Side-chain replacements in a nanobody designed against SAR1A

The target was a sequence from plant SAR1A, a small GTP-binding protein involved in vesicle budding from the endoplasmic reticulum.

Target sequence: MKVDAVVYLVDSCDKERFAESKKELDALLSDEALTNVPFLILGNKIDISYAASEDKLRYSLGLTNFTTGKGKVNLADSNVRPLEVFMCSIVRKMGYGDGFKWLSQYIK

Starting nanobody: QVQLVESGGGLVQPGGSLRLSCAASGSISIVISSGWYRQAPGKQRELVAHIFFNIITEYADSVKGRFTISRDNAKNTVYLQMNSLKPEDTAVYYCNEDYLSDDDDDPRSLEEYDSWGQGTQVTVSS

Predicted starting complex, target first:
Amino acid sequence: MKVDAVVYLVDSCDKERFAESKKELDALLSDEALTNVPFLILGNKIDISYAASEDKLRYSLGLTNFTTGKGKVNLADSNVRPLEVFMCSIVRKMGYGDGFKWLSQYIK
Amino acid sequence: QVQLVESGGGLVQPGGSLRLSCAASGSISIVISSGWYRQAPGKQRELVAHIFFNIITEYADSVKGRFTISRDNAKNTVYLQMNSLKPEDTAVYYCNEDYLSDDDDDPRSLEEYDSWGQGTQVTVSS
Repeated sequence: MKVDAVVYLVDSCDKERFAESKKELDALLSDEALTNVPFLILGNKIDISYAASEDKLRYSLGLTNFTTGKGKVNLADSNVRPLEVFMCSIVRKMGYGDGFKWLSQYIK
Repeated sequence: QVQLVESGGGLVQPGGSLRLSCAASGSISIVISSGWYRQAPGKQRELVAHIFFNIITEYADSVKGRFTISRDNAKNTVYLQMNSLKPEDTAVYYCNEDYLSDDDDDPRSLEEYDSWGQGTQVTVSS
């Protein structure tokens, strides 16, 4: 089975689960089958006023200096796995479109 | 570019069931989300059920346990199974698909599109 990308969804309001989410994400990042697979991380529920900010989510997931930038990654660095965080609201249909457009650069 | 065609609405007694279908025609590269929304007279359109990236489902609190969304990717059709219907479920139901598709002028570029059906009436009345 071949995997083209990982989309990892986090409830940005459930801060008590952030440590568990980090554990799950770290396991995926360590999976040998996913070594060269781009990761799109979506922080959901930004429509709720107390949802964590993008920066807080990045920090809580251990991604502060780990993401590759929302522009196009230089693929000459074959050891750089594209990974980025986008904040969204699925119920308001906001924010995830930019994330999927970013991701599509690597699976097309 | 994608046309969405809804079917399955109608009049039903309280406690009854209906199954809505929404068939998509046209070219879709990546389906981001498929969903059902509803609008009752004098109210704003609200989310009923949503299937995100063909894996993660979300439901309005008022329909949890009674409604089920699913998508058949081979038929490009999204379904809403509505059980234990109540008068407050009366509304026009709209299907929606949010997707990426090739730009006709640049097939190396994807664009995001958000398509809606014209709606199907569901009426729950004794």

The site on the target combined a hydrophobic surface, including Val7, Leu9 and Leu42 on strands and Ile90, Tyr96 and Phe100 on helices, with the positive charges of Lys93, Lys101 and Lys108. Numbering here is sequential along each chain and follows no antibody scheme. Every structure was modeled, and every binding outcome was predicted from those models rather than measured. Each mutant was built on the running best, initially the starting nanobody.

The first mutant combined Phe53Tyr, Asn96Lys, Ser109Met and Glu112Trp. Binder Phe53 had rested on target Val7 and Phe100, Asn96 had hydrogen-bonded to target Lys93, Ser109 had made a backbone hydrogen bond with target Lys108, and Glu112 had grazed target Tyr96 and Gly97. This set tended to worsen predicted binding and was dropped. No reliable pose emerged, so the contacts offered no explanation.

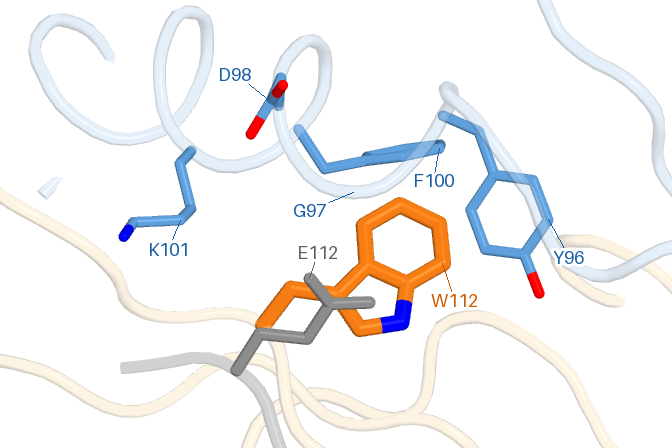
Glu112Trp, laid onto the earlier pose near target Tyr96, Gly97 and Lys101, with the old side chain gray, the new one orange and target residues blue. Dashes in these pictures mark polar contacts in a single prediction; some don't hold up in repeat predictions, and the text doesn't count them.

Glu112Leu changed only that CDR3 glutamate beside target Tyr96 and Gly97. The variant was expected to show stronger binding than the running best, and took its place. The leucine packed against target Gly97 and Lys101, while binder Asp98 gained a salt bridge to target Lys93. A nonpolar side chain probably suited the surface formed by the glycine and the lysine's hydrocarbon stem.

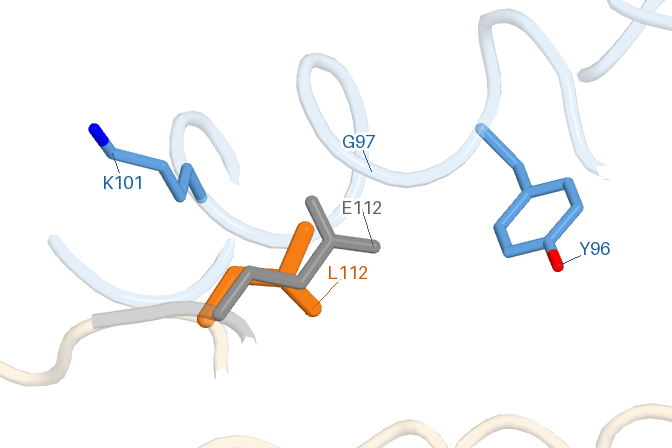
Glu112Leu beside target Tyr96, Gly97 and Lys101.

His50Tyr and Asp102Glu replaced a CDR2 histidine lying on target Ile90 and a CDR3 aspartate salt-bridged to target Lys108. Predicted binding improved, and both were carried forward. The tyrosine still lay on Ile90, whereas the glutamate found no lasting partner. The larger ring may have covered the isoleucine better, but neither replacement was tested alone on this background.

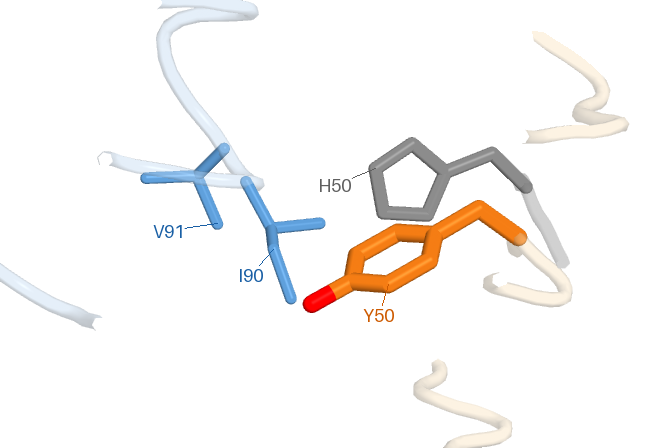
His50Tyr beside target Ile90 and Val91.

Ser33Leu replaced a CDR1 serine that had no steady hold on the target. Computed affinity stood above that of the running best, and the leucine was kept. It leaned on target Lys93, which also gained a salt bridge with binder Asp114, although binder Leu110 stopped packing against target Lys108. The added bulk plausibly filled space that serine had left open.

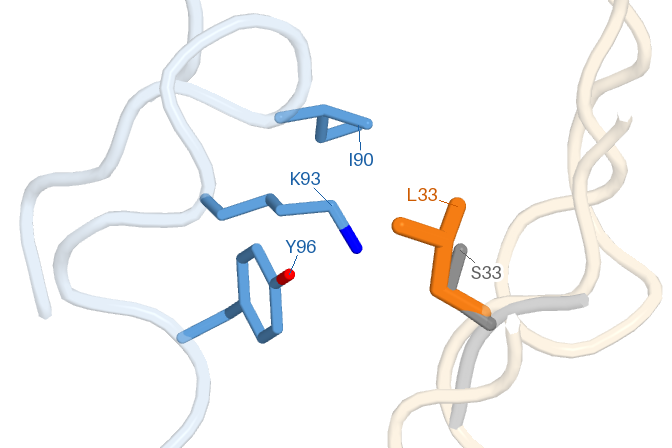
Ser33Leu beside target Ile90, Lys93 and Tyr96.

Leu33Ser, Phe53Trp, Ile55Thr and Asp114Asn came together. Binder Leu33 and Asp114 had engaged target Lys93, Phe53 had touched target Val7 and Phe100, and Ile55 had touched target Val7 and Leu9. The predicted effect on binding was negative, and none was kept. Tryptophan retained the old ring's partners, but serine and threonine made no stable contact, and target Lys93 lost its salt bridges to binder positions 98 and 114. Lost packing and lost charge pairing could both have contributed.

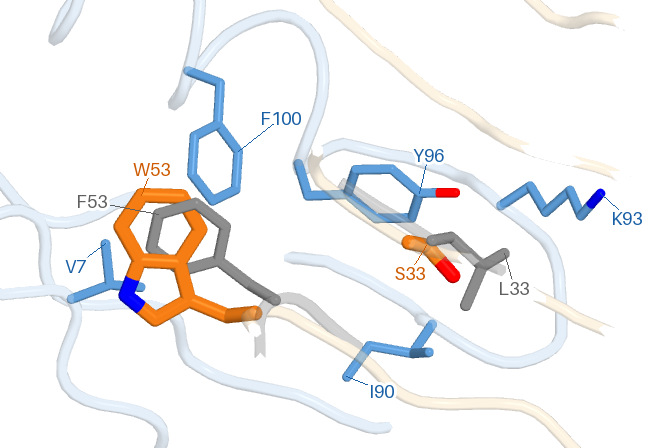
Phe53Trp and Leu33Ser with target Val7, Ile90, Lys93, Tyr96 and Phe100.

Consider Phe52His with Leu110Trp. Binder Phe52 had nestled among target Leu9, Leu42, Ile90, Tyr96 and Phe100, while binder Leu110 had brushed target Lys101 and Ser104. The pair greatly worsened predicted binding and was discarded. The complex could not be modeled with confidence. A polar histidine in such hydrophobic surroundings was a plausible cause, though the bulky tryptophan could not be excluded.

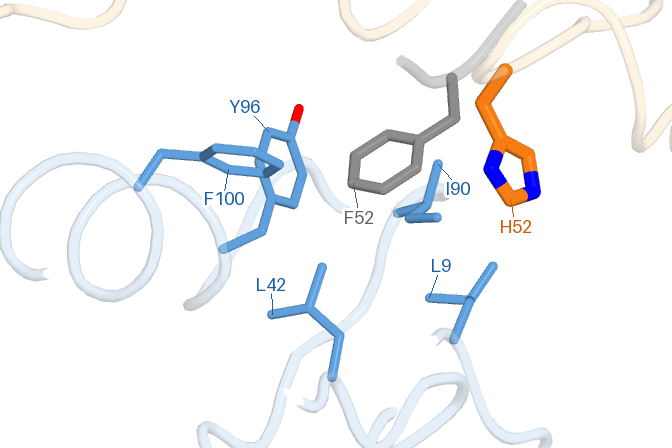
Phe52His among target Leu9, Leu42, Ile90, Tyr96 and Phe100.

Ile55Trp and Leu100Asp replaced an isoleucine on target Val7 and Leu9 and a leucine on target Phe100 and Lys101. This variant was expected to bind far more weakly than the running best and was set aside. Neither new residue held a contact, the nanobody shifted, and binder Glu111 lost its salt bridge to target Lys101. Excess bulk at one position or charge beside an aromatic ring at the other may have disturbed the fit.

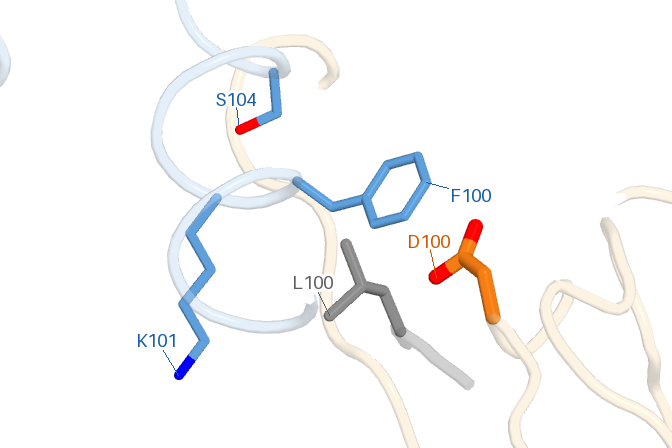
Leu100Asp beside target Phe100, Lys101 and Ser104.

Ser29Phe, Ser101Thr, Ser109Tyr and Tyr113Gly each replaced a residue that then lacked consistent target contact. Modeled binding improved, and all four entered the running best. Binder Phe29 reached target Ile107 and Lys108, Tyr109 skimmed that lysine, and the other two stayed unengaged. Binder Glu102 now packed and formed a salt bridge with the same lysine, Leu100 traded its former partners for target Ser104, and Leu33 eased off target Lys93. Wider coverage of the target's chain end probably helped, though this mutant alone could not assign credit.

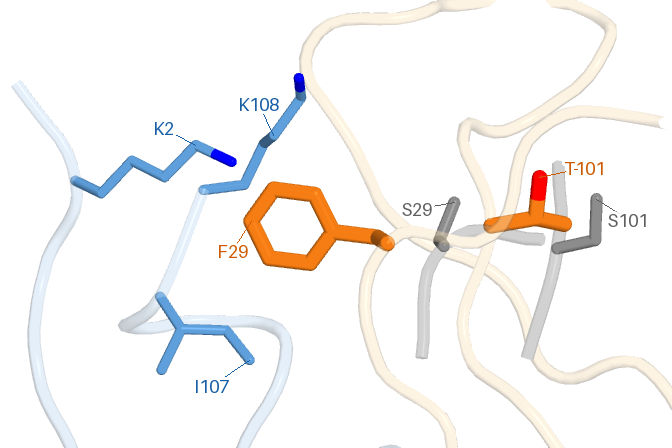
Ser29Phe and Ser101Thr with target Lys2, Ile107 and Lys108.

Phe29Asp exchanged the ring lying across target Ile107 and Lys108 for a short acid. Predicted affinity stood below that of the running best, so phenylalanine stayed. The aspartate only grazed the lysine, and binder Ile55 and Leu100 lost packing. Position 29 apparently benefited more from nonpolar surface than from a complementary charge.

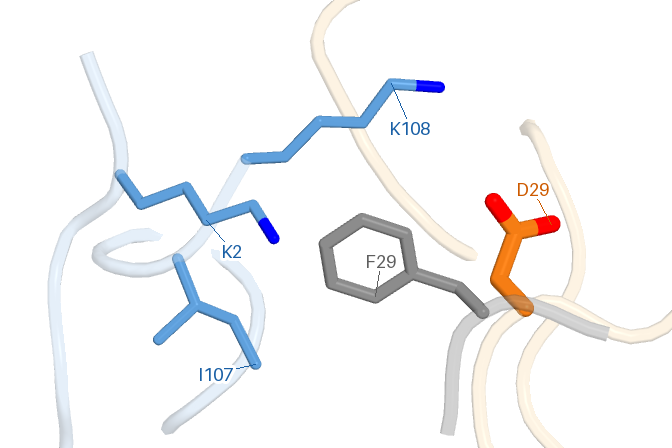
Phe29Asp with target Lys2, Ile107 and Lys108.

Leu112Tyr replaced the leucine seated on target Gly97 and Lys101. The computed effect on binding was strongly negative, and leucine was retained. Tyrosine kept both partners, but binder Phe29 lost target Ile107 and binder Ile55 lost target Val7 and Leu9. Accommodating the larger ring may have strained the fit elsewhere.

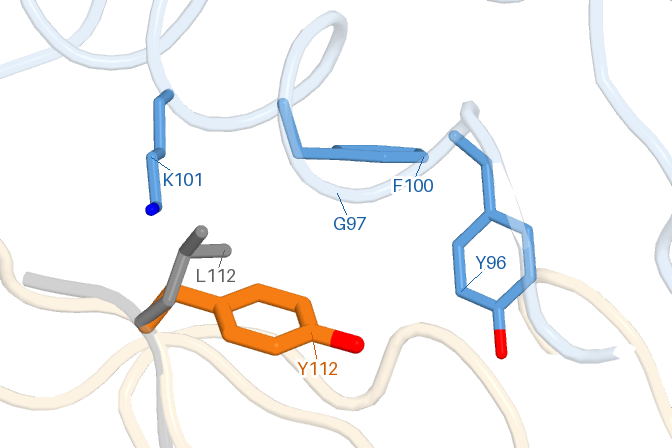
Leu112Tyr beside target Tyr96, Gly97, Phe100 and Lys101.

Consider Phe53Asn, which removed a CDR2 ring touching target Val7 and Phe100. It tended to leave predicted binding alone, and the running best was unchanged. Asparagine kept only the valine contact, suggesting that the ring was dispensable. Binder Ile55 again lost target Val7 and Leu9, so that loss alone seemed a poor explanation for setbacks in other mutants.

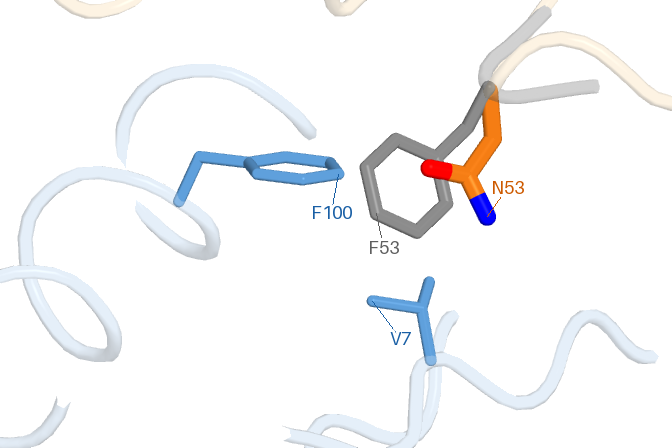
Phe53Asn beside target Val7 and Phe100.

Glu102Asp shortened the acid that packed and paired with target Lys108. The variant was expected to bind on par with the running best and was not adopted. Aspartate preserved the salt bridge, and the lysine gained a backbone hydrogen bond with binder Pro107 while losing its packing with binder Phe29. Either acid appeared adequate here.

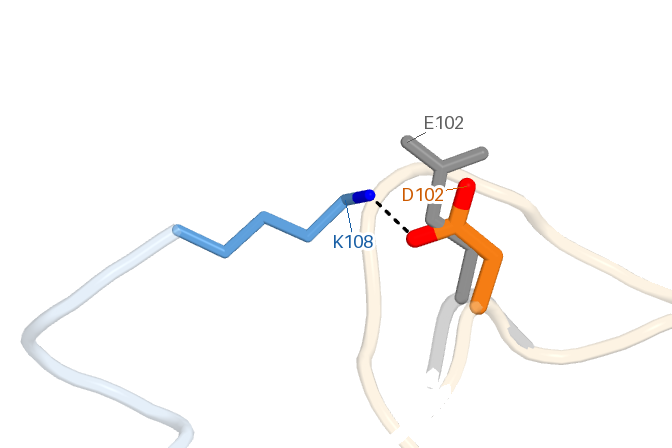
Glu102Asp beside target Lys108.

Leu33Gly removed a side chain that by then only brushed target Ile90, Lys93 and Tyr96. Predicted binding worsened sharply, and leucine remained. Glycine made no lasting contact, and binder Ile55 and Leu100 lost packing, although binder Glu58 and Pro107 gained contacts. Leucine's light touch hardly explained so large a loss; it may also have supported the local shape of the binder.

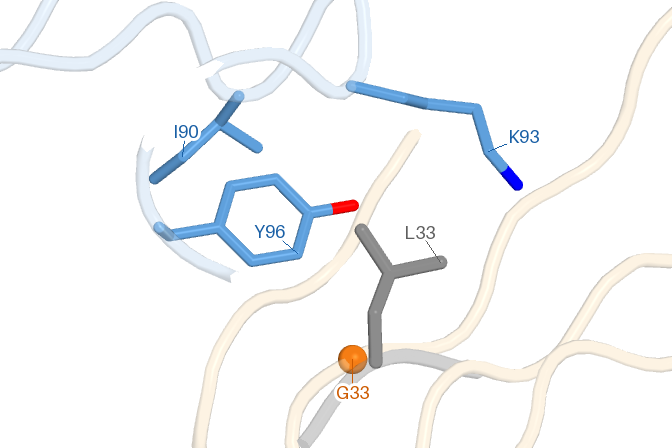
Leu33Gly beside target Ile90, Lys93 and Tyr96.

Ile30Leu and Arg108Leu altered residues in glancing contact with target Ile107 and Lys108, respectively. Modeled affinity stood far below that of the running best, and both were dropped. Binder Leu30 grazed target Phe100 and binder Leu108 settled on target Ile107, while binder Ile55 and Leu100 lost packing. The cause was unclear, but gaining a hydrophobic contact had not ensured a better design.

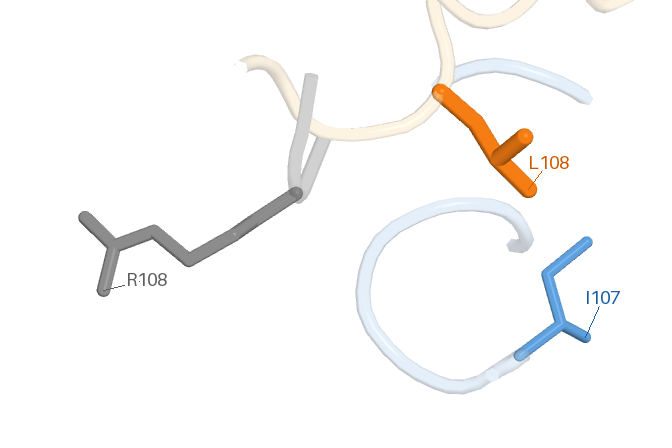
Arg108Leu near target Ile107, with the old binder laid onto the new pose.

Leu112Pro returned to the leucine against target Gly97 and Lys101. The predicted effect on binding was strongly negative, so it was not kept. The nanobody shifted, proline met target Lys93 instead, and binder Glu102 stopped packing against target Lys108. Proline's constrained backbone probably reshaped CDR3.

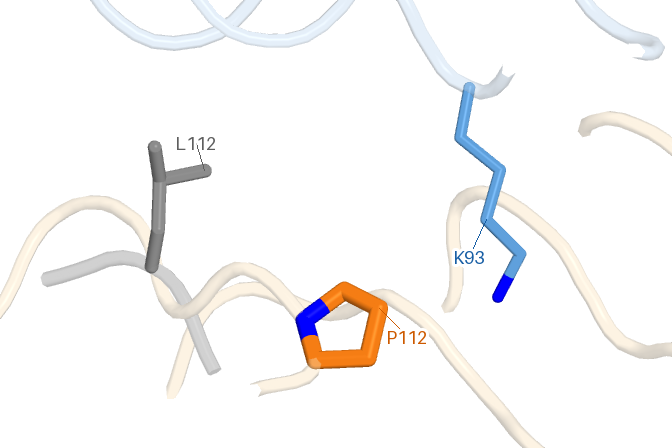
Leu112Pro near target Lys93, with the old binder laid onto the new pose.

Consider Ile32Leu with Leu33Ile. Binder Ile32 had pressed on target Tyr96 and Phe100, and its neighbor had lightly touched target Ile90, Lys93 and Tyr96. The swap greatly worsened computed binding and was discarded. Binder Ile33 packed against target Ile90 and Tyr96, but binder Leu32 and Phe52 both lacked the earlier contact with that tyrosine. Since leucine and isoleucine are isomers, branching probably mattered at one or both positions.

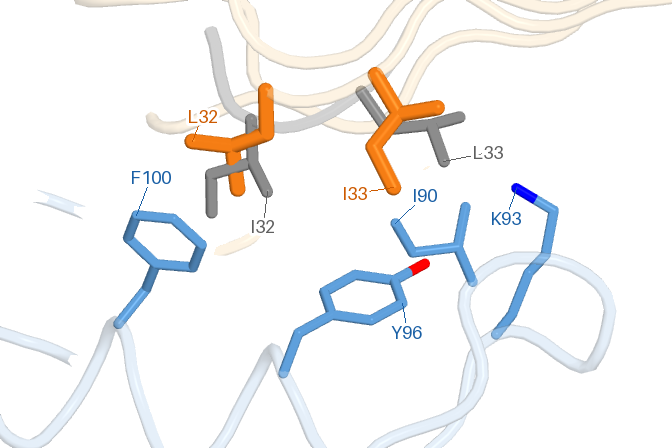
Leu33Ile and Ile32Leu with target Ile90, Lys93, Tyr96 and Phe100.

Ile32Val, Tyr50Lys, Asn96Asp and Arg108Glu formed the next mutant. Binder Ile32 had contacted target Tyr96 and Phe100, Tyr50 had covered target Ile90, Asn96 had hydrogen-bonded to target Lys93, and Arg108 had skimmed target Lys108. The variant was expected to bind far more weakly than the running best and was set aside. It gave no trustworthy pose, leaving the roles of the smaller valine and the three charge changes unresolved.

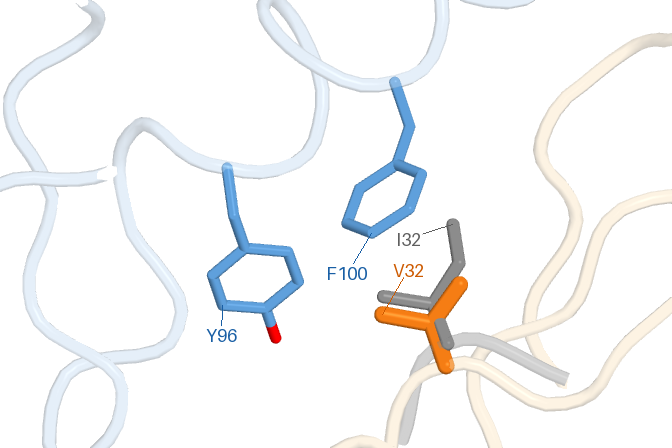
Ile32Val beside target Tyr96 and Phe100.

Asp98Tyr replaced a CDR3 acid that formed a salt bridge with target Lys93 and both hydrogen-bonded to and packed against target Tyr96. Modeled binding worsened greatly, and aspartate stayed. The new ring kept only the packing, while binder Phe29 lost target Ile107 and binder Phe52 and Ile55 lost target Leu9. Aromatic bulk apparently could not substitute for the compact acid's polar bonds.

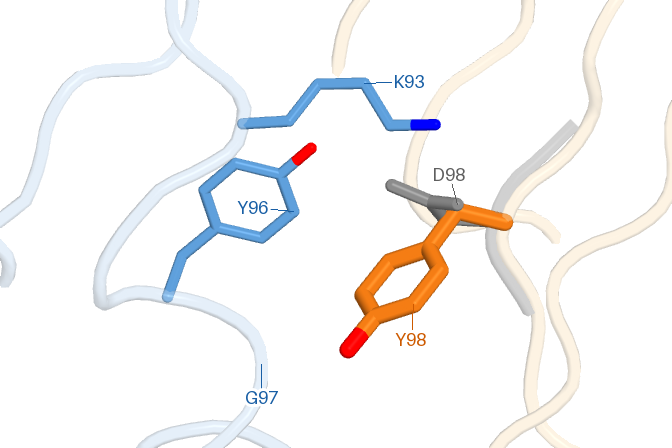
Asp98Tyr beside target Lys93, Tyr96 and Gly97.

Ile32Phe enlarged the residue resting on target Tyr96 and Phe100. Predicted affinity stood far below that of the running best, and isoleucine was retained. The ring kept both partners and added target Gly97, and binder Leu33 gained packing, but binder Phe29 lost target Lys108 and binder Ile55 left the strands. A larger side chain here may have compromised the wider fit.

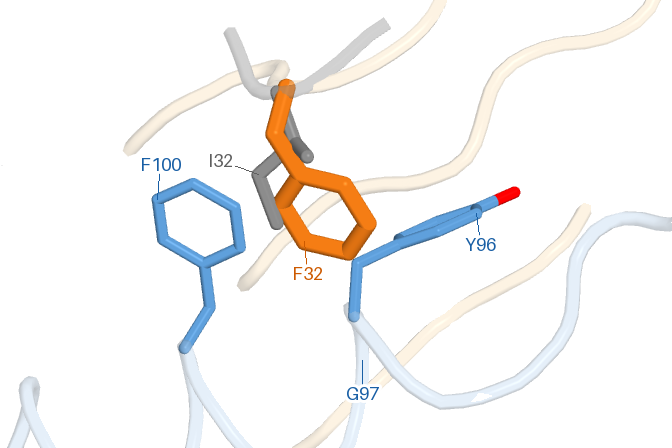
Ile32Phe beside target Tyr96, Gly97 and Phe100.

The best design overall was the eighth mutant, carrying Ser29Phe, Ser33Leu, His50Tyr, Ser101Thr, Asp102Glu, Ser109Tyr, Glu112Leu and Tyr113Gly. It was predicted to bind far better than the start, with a confidently modeled interface.

Final nanobody: QVQLVESGGGLVQPGGSLRLSCAASGSIFIVILSGWYRQAPGKQRELVAYIFFNIITEYADSVKGRFTISRDNAKNTVYLQMNSLKPEDTAVYYCNEDYLTEDDDDPRYLELGDSWGQGTQVTVSS

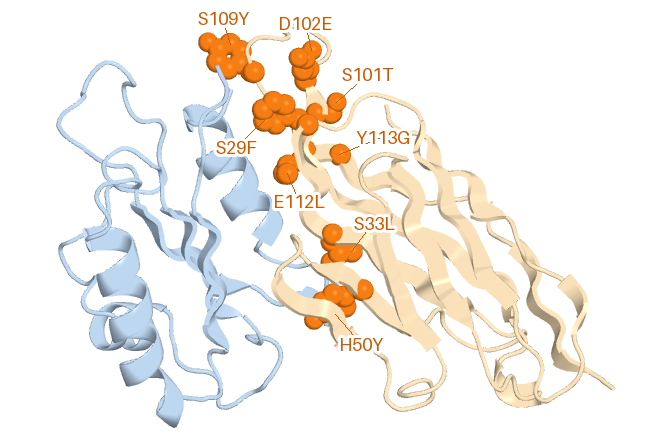
The final complex, with the target pale blue, the binder pale orange and side chains that differ from the start as orange spheres.

Against this target, the predictions favored hydrophobic side chains of closely matched size. Single replacements supported binder Phe29 on target Ile107 and Lys108, Ile32 on target Tyr96 and Phe100, Leu33 near target Lys93, and Leu112 on target Gly97 and Lys101. Binder Phe52 in the hydrophobic center, Tyr50 on target Ile90, and the nonpolar Ile55, Leu100 and Leu110 also carried the interface, but were changed only in combinations.

The predictions also favored acids facing two target lysines: binder Asp98, accompanied by Asn96, at target Lys93, and either acid at binder position 102 for target Lys108. Binder position 53 tolerated asparagine. They disfavored aspartate at binder position 29, phenylalanine at 32, glycine at 33, tyrosine at 98, and tyrosine or proline at 112, even where the new side chain kept or added local contacts.